Nanobody mutations against a zinc-binding protein from Eubacteriales

The surface covered by this nanobody was a mostly helical face of a zinc-binding protein from Eubacteriales, with hydrophobic side chains in the middle and charged residues and short loops around the edges.

The target sequence, which may be one domain of the protein, was: MDVQKEYERIKALFDGADESQLSLIDGTLWEAARIRVELNSLHEIVKQSGLIKVHPQNPALQKELPVSKLIVKTRANYLNYISKLASLLGKNIDDEDEDLSDYE

The starting nanobody was: EVQLVESGGGLVQAGGSLRLFCAASGFTEDSILDAWLRQAPGKRREWVALILSNGKAYYADSVKDRFTISRDNAKNTVSLQMNSLKPEDTAIYFCARVDSDFGALWGQGTQVTVSS

Co-folded model of the target and the binder:
Amino acid sequence: MDVQKEYERIKALFDGADESQLSLIDGTLWEAARIRVELNSLHEIVKQSGLIKVHPQNPALQKELPVSKLIVKTRANYLNYISKLASLLGKNIDDEDEDLSDYE
Amino acid sequence: EVQLVESGGGLVQAGGSLRLFCAASGFTEDSILDAWLRQAPGKRREWVALILSNGKAYYADSVKDRFTISRDNAKNTVSLQMNSLKPEDTAIYFCARVDSDFGALWGQGTQVTVSS
Repeated sequence: MDVQKEYERIKALFDGADESQLSLIDGTLWEAARIRVELNSLHEIVKQSGLIKVHPQNPALQKELPVSKLIVKTRANYLNYISKLASLLGKNIDDEDEDLSDYE
Repeated sequence: EVQLVESGGGLVQAGGSLRLFCAASGFTEDSILDAWLRQAPGKRREWVALILSNGKAYYADSVKDRFTISRDNAKNTVSLQMNSLKPEDTAIYFCARVDSDFGALWGQGTQVTVSS
């Protein structure tokens, strides 16, 4: 649950990258670590609450708890940050925007 | 229980080829990132290759054009094809994975020794 510990765990996947590359991605590493810690906290809430609430008088009536939407969004955000880290380290910095060329 | 297990290491002559495998078990989601890293005797660990969920692969300069990372989702395996091996490729090779539910995970490593 420690952001510093998660930062070191994620950073270790990029061991041996040069110092300029690591400096460039350092902020993204910290954000990925914070998101991972947030995901873990959300998983703990889900263990206690579940993803939906059942109406106490009519079990066929259900509603999605706020944590259900937040965990999905947070997972997607985590994936985006991890993918960004890989693209920044594995390619020239200029190649970062390939997905953004799909403008709406 | 989630697990990564490397295999395929061994002794090989310089100029030869070797294929490493990383078997993943216990995961319920597709992997965000799979990677191979290595640690040579007396040296710090270094990343070698990585592959994203969309299939894009990246390589360290020292192995570019000689190594190929690939993923087989049906078998839940990640592999590293190593060609034109050199004595300096001698190391313990680790697979690693980033998973949205479990975070960063590592295998135990497999020894690759390249003799001259």

All structures and binding outcomes here came from computation, and none was measured in an experiment. Residues are numbered sequentially along each chain, without an antibody numbering scheme.

In the starting model, CDR1 lay against target Y78, L79 and I82, while CDR2 covered F14 and the stretch from S83 to G90. CDR3 reached R9, R36, H43, R75, Y78 and I82, and the framework met A12, L13, F14 and D15. Each mutant was built on the best design so far, called the reference, and compared with it. Mutations always refer to the nanobody.

1. L52I in CDR2 and F102Y in CDR3 together gave a predicted gain. The isoleucine kept the leucine's contact with target S83 but no longer reached A86. F102 had only grazed target R9 and R36, whereas Y102 formed a backbone hydrogen bond to R9. That bond may have helped, although the pair could not show which mutation mattered. Both were carried into the new reference.

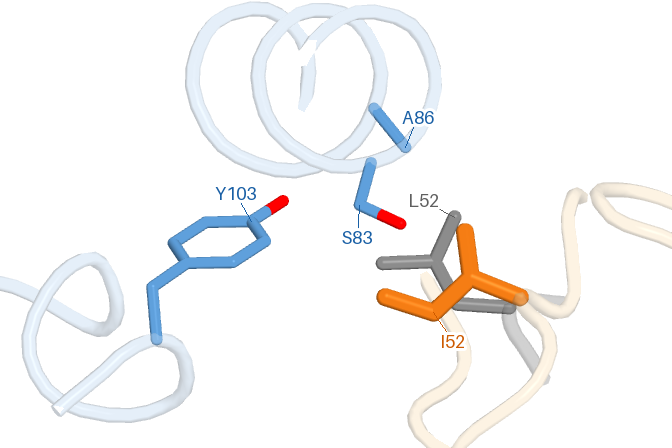
L52I is shown near target S83, A86 and Y103, with the old side chain gray, the new one orange and target residues blue. Only one of the repeated predictions is pictured each time, with dashes for its possible hydrogen bonds; the text follows the consensus of the predictions, so the two can differ.

2. Y58D in CDR2 produced a large predicted loss. The tyrosine had lain across target A86, S87 and G90, and the aspartate retained only G90. Elsewhere, nanobody E29 lost a salt bridge to target R75, I52 left S83, and Y102 lost its bond to R9. A broad ring probably suited this patch of small residues far better than a short, charged group did.

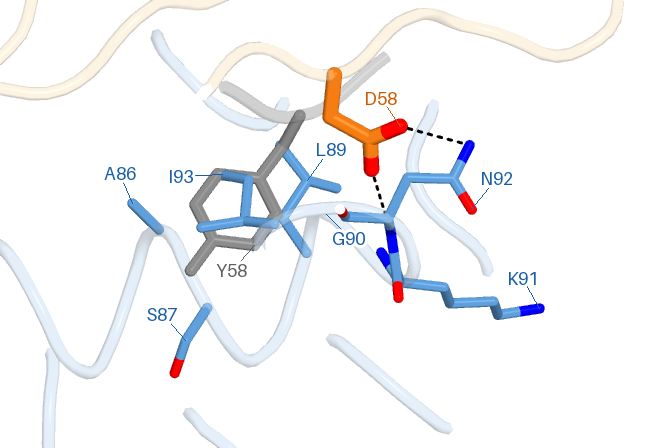
Y58D is shown with target A86, S87, L89 and G90.

3. For I52Y with S53Q, both in CDR2, the predicted effect was strongly negative. I52 had rested on target S83, and S53 had just brushed L79 and S83. The mutant could not be placed reliably on the target, so its contacts offered no explanation. Two larger side chains may have crowded the helix.

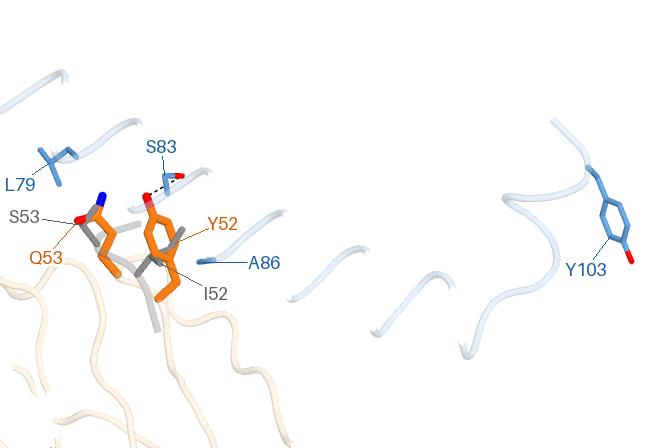
I52Y and S53Q are shown with target L79, S83 and A86.

4. E29S in CDR1 with the reversion I52L left predicted binding about level. The serine gave up the salt bridge to target R75, while the leucine regained A86 alongside S83. Either both changes mattered little or they offset each other. The reference kept E29 and I52.

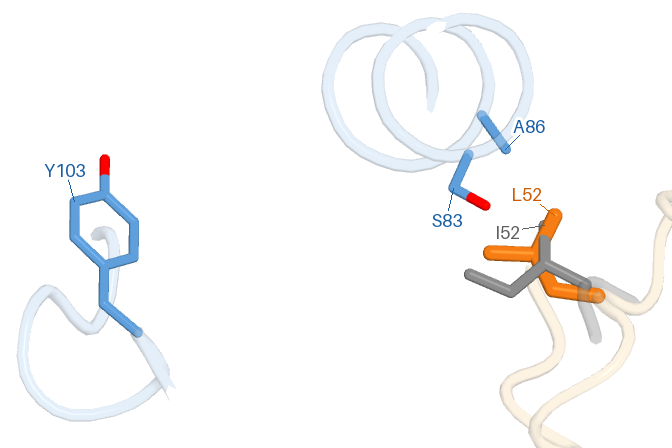
I52L is shown with target S83, A86 and Y103.

5. Combining L33R in CDR1 with S53D in CDR2 led to a large predicted loss. L33 had packed against target I82, and S53 had sat at the edge of L79 and S83. No dependable model of the complex emerged. Charged groups are costly to bury against a largely nonpolar surface, which may explain the result, but neither mutation was tested alone.

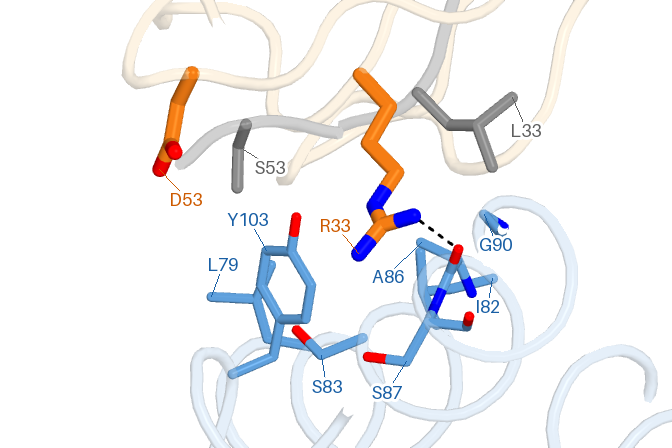
L33R and S53D are shown with target L79, I82, S83 and A86.

6. The predicted effect of E29S with V98I in CDR3 was neutral. The isoleucine kept the valine's contacts with target Y78 and I82 and extended to L13, which nanobody A96 now touched too. Meanwhile, the salt bridge to target R75 and the bond from nanobody Y102 to target R9 disappeared. The extra hydrophobic contact brought no net benefit, and neither mutation was kept.

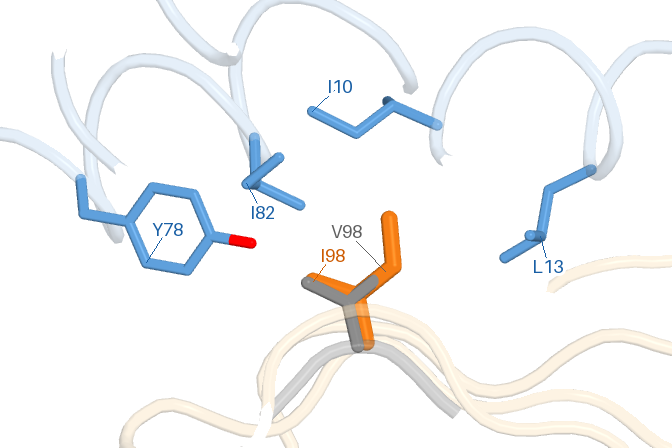
V98I is shown with target I10, L13, Y78 and I82.

7. I32L in CDR1 with Y102M in CDR3 gave a predicted loss. The leucine met the same target residues as the isoleucine: Y78, L79 and I82. The methionine lost the backbone bond to target R9 and made only glancing contact with R36. The visible change was thus at position 102, although a poorer fit of leucine could also have contributed.

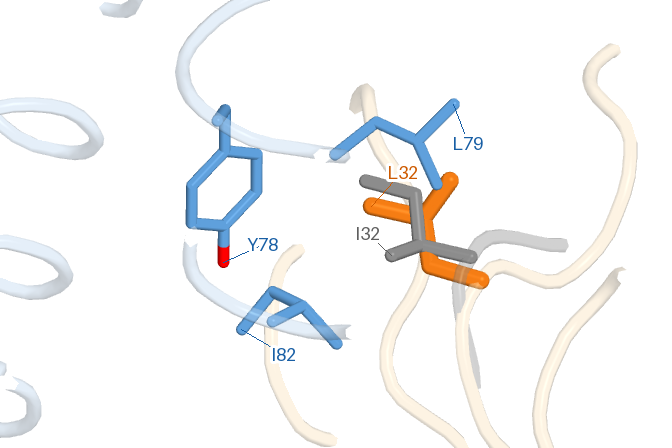
I32L is shown with target Y78, L79 and I82.

8. With Y58V in CDR2 and A104Y in CDR3, the predicted effect was negative. The valine touched target L89 and G90 but uncovered A86 and S87. Y104 packed against target R9, I10 and L13 and hydrogen-bonded to Y78, though it lacked the alanine's backbone bond to R9. Nanobody E29, D101 and Y102 also lost polar links to target R75, R36 and R9, respectively. Given mutant 2, removing the ring at 58 was a plausible cause, leaving the worth of Y104 unclear.

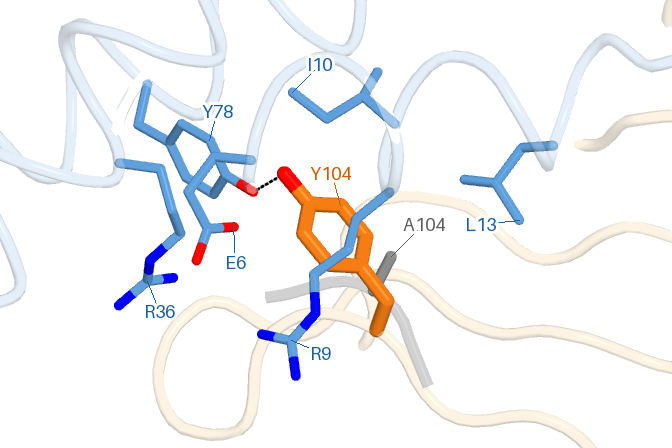
A104Y is shown with target R9, I10, L13 and Y78.

9. A large predicted loss followed L50A with I52T in CDR2. L50 had bridged target F14 and A86, and the alanine held neither. The threonine still touched S83. The links from nanobody E29 to target R75 and from Y102 to R9 also vanished. Shortening residue 50 probably left a hydrophobic gap, though the more polar threonine may have shared the blame.

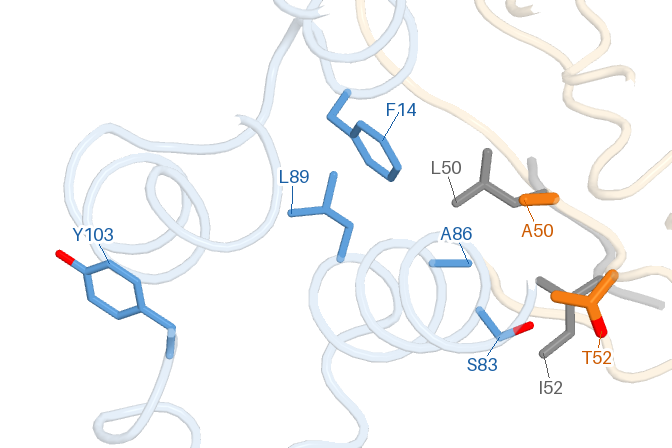
L50A and I52T are shown with target F14, S83 and A86.

10. L50V on its own gave a predicted loss. Valine is hydrophobic but one carbon shorter than leucine, and it lost target F14 and scarcely reached A86. This single mutation suggested that position 50 needed reach as well as nonpolar character.

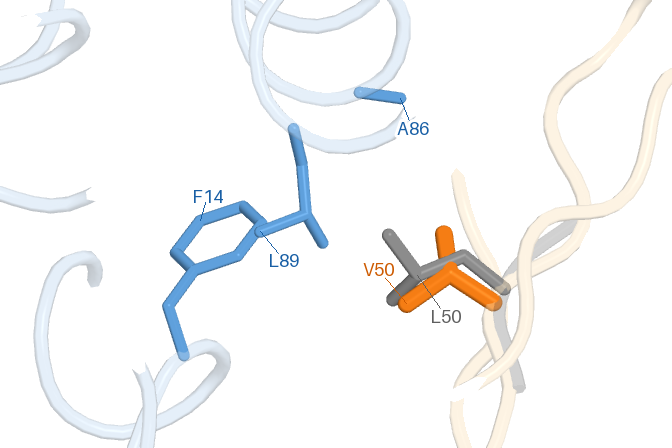
L50V is shown with target F14, A86 and L89.

11. Y102D with G103V in CDR3 had a strongly negative predicted effect. Y102 had made a backbone bond to target R9, and G103 had lain lightly against E6, R9, R36 and Y78. The mutant's position on the target was too uncertain for contacts to be read. Glycine fits tight spaces and permits turns that valine resists, so the loop may have been distorted, but losing the aromatic ring was another possibility.

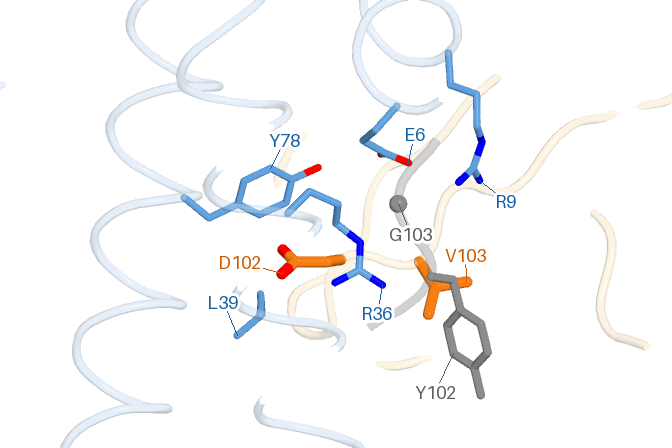
Y102D and G103V are overlaid on the reference pose, with target E6, R9, R36 and Y78.

12. D101W in CDR3 yielded a predicted gain. The aspartate had formed a salt bridge with target R75 and a hydrogen bond with H43. The tryptophan surrendered both, kept the backbone bond to R36, and packed against H43 and K47. Nanobody Y102 and A104 also lost their backbone bonds to target R9. A large ring lying against histidine and lysine apparently outweighed these polar links, perhaps because exposed polar groups must compete with water. This mutant became the reference.

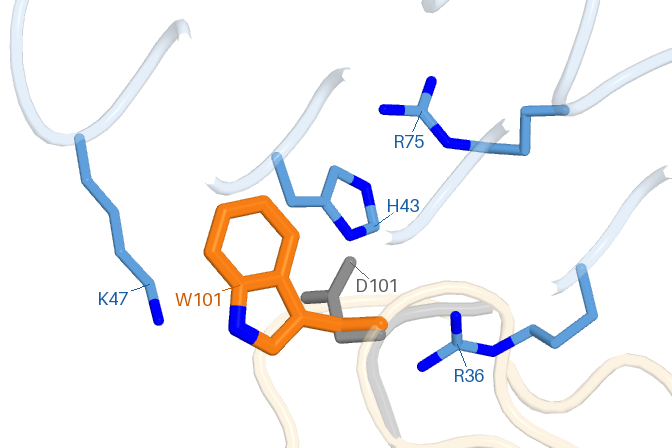
D101W is shown with target R36, H43, K47 and R75.

13. S100A with A104E, both in CDR3, made no appreciable predicted difference. Like the serine, A100 bonded through its backbone to target R36 and touched R75. E104 kept the packing against target R9, added a salt bridge to it and hydrogen-bonded to Y78, while nanobody D99 gained a backbone bond to R36. However, the glutamate also sat near the like charge of target E6. That repulsion, or the loss of the serine hydroxyl, may have cancelled the benefit, and the reference stayed.

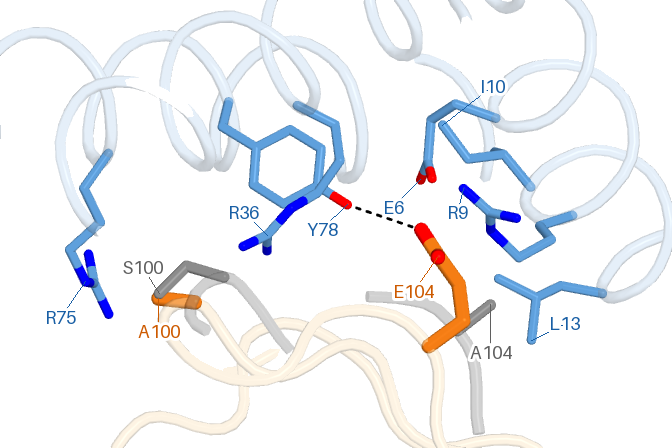
S100A and A104E are shown with target E6, R9, R36, R75 and Y78.

14. For I32Y in CDR1 with V98I in CDR3, the predicted effect was again neutral. The tyrosine kept target Y78 and L79 and traded I82 for a hydrogen bond to the R75 backbone. I98 and A96 reached target L13 as before, while nanobody S100 lost contact with R75. The exchanges seemed to balance, and neither mutation was carried forward.

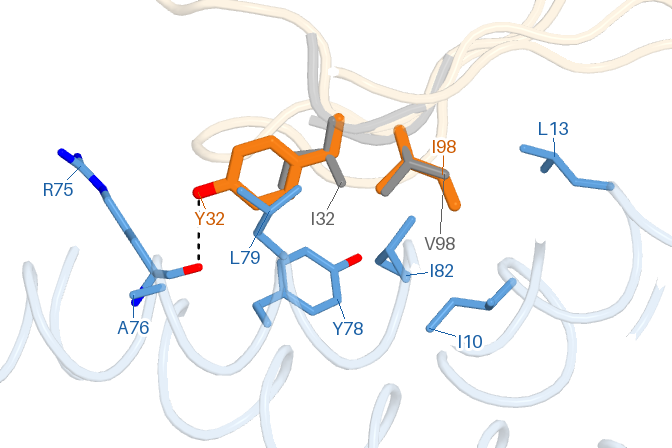
I32Y and V98I are shown with target L13, R75, Y78, L79 and I82.

15. S53L in CDR2 with V98I brought neither a predicted gain nor a loss. The leucine packed against target L79, which the serine had only skimmed, and I98 and A96 once more met L13. There was evidently room for a larger nonpolar residue at 53, but the added contact did not improve on the reference.

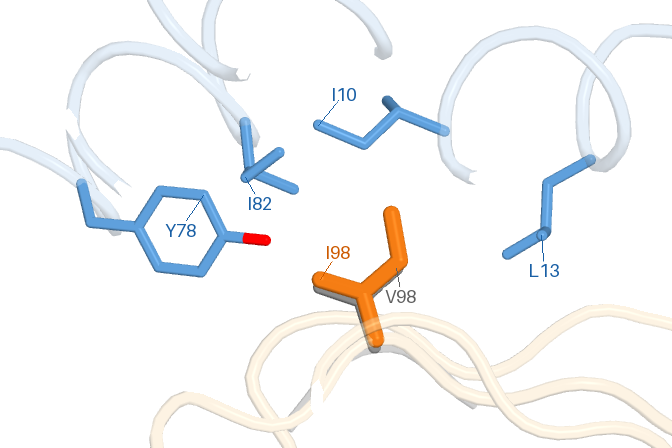
V98I is shown with target I10, L13, Y78 and I82.

16. The predicted effect of T28D in CDR1 with A104E in CDR3 was positive. Neither threonine nor aspartate at 28 made a lasting contact with the target. E104 again paired with target R9 and hydrogen-bonded to Y78 despite the nearby E6, and nanobody D99 gained its backbone bond to R36. These same additions had brought no net gain in mutant 13, so contacts alone did not explain the difference. S100A may have masked a benefit there, or D28 may have helped indirectly here. Both mutations entered the reference.

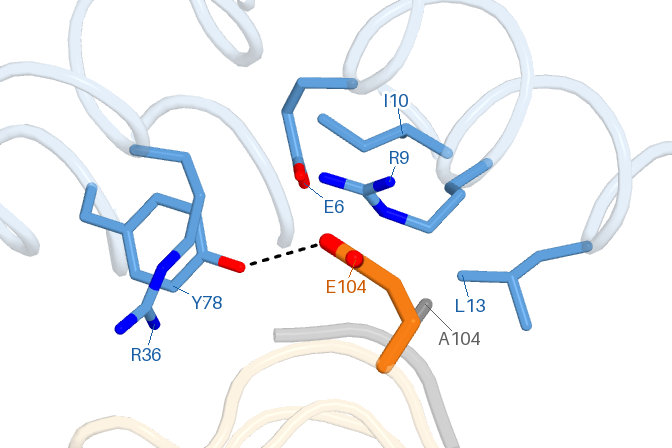
A104E is shown with target E6, R9, R36 and Y78.

17. V98I with S100A in CDR3 resulted in a predicted loss. I98 added target L13 to its contacts, as did nanobody A96 and E104. A100 kept the backbone bond to target R36 and touched R75. These additions did not account for a decline. Since V98I had appeared in several neutral pairs, a cost from S100A would fit both this result and mutant 13, but it was never isolated.

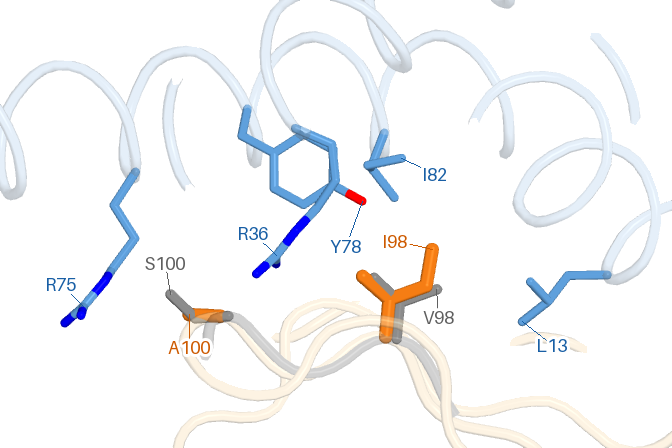
S100A and V98I are shown with target L13, R36, R75, Y78 and I82.

18. L50F in CDR2 with S100R in CDR3 caused a large predicted loss. L50 had fitted against target F14 and A86, and S100 had bonded through its backbone to R36. The mutant had no trustworthy binding arrangement. Phenylalanine may have overfilled the leucine's space, or arginine may have been repelled by target R36 and R75.

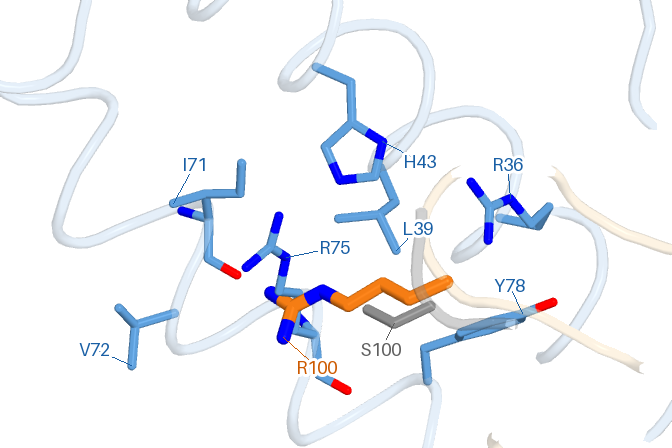
S100R is overlaid on the reference pose, with target R36, H43, R75 and Y78.

The best design overall was mutant 16, which carried T28D, L52I, D101W, F102Y and A104E. It had a confidently modelled interface and a large predicted gain over the starting nanobody.

Its sequence was: EVQLVESGGGLVQAGGSLRLFCAASGFDEDSILDAWLRQAPGKRREWVALIISNGKAYYADSVKDRFTISRDNAKNTVSLQMNSLKPEDTAIYFCARVDSWYGELWGQGTQVTVSS

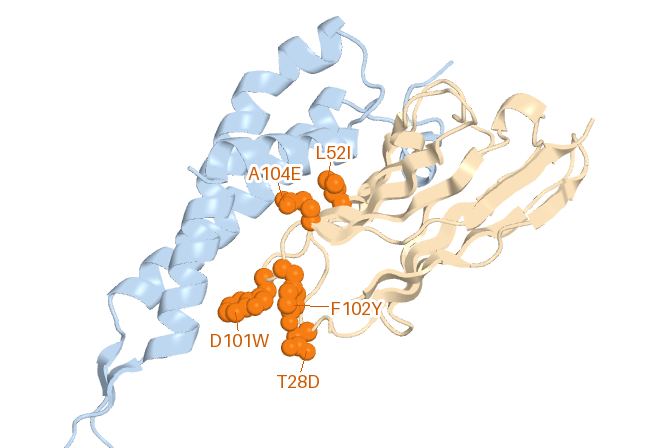
The final complex is shown with the target pale blue, the nanobody pale orange and the side chains that differ from the start as orange spheres.

For this target, the predictions favored hydrophobic cover in the middle and aromatic rings toward the edges. Single mutations gave the clearest evidence, supporting leucine at nanobody position 50 against target F14 and A86, tyrosine at 58 across A86, S87 and G90, and tryptophan at 101 against H43 and K47. Nanobody I32, L33 and V98 covered the target's Y78, L79 and I82 patch, and either isoleucine or leucine seemed acceptable at 52. Framework L37, W47 and W106 packed around target L13 and F14, and R45 paired with D15, though these positions were never varied.

With less certainty, the predictions favored a CDR3 whose backbone bonded to target R36, with serine at 100, tyrosine at 102, glycine at 103 and a glutamate at 104 facing target R9 and Y78. They argued against shortening residue 50 or removing the ring at 58. Paired mutations also counselled caution with charges near target L79 and I82, arginine near R36 and R75, and bulky replacements at nanobody positions 50, 52 and 103. Extra contacts alone did not guarantee a predicted gain, and the salt bridge from position 101 proved worth trading for a well-placed ring in the models.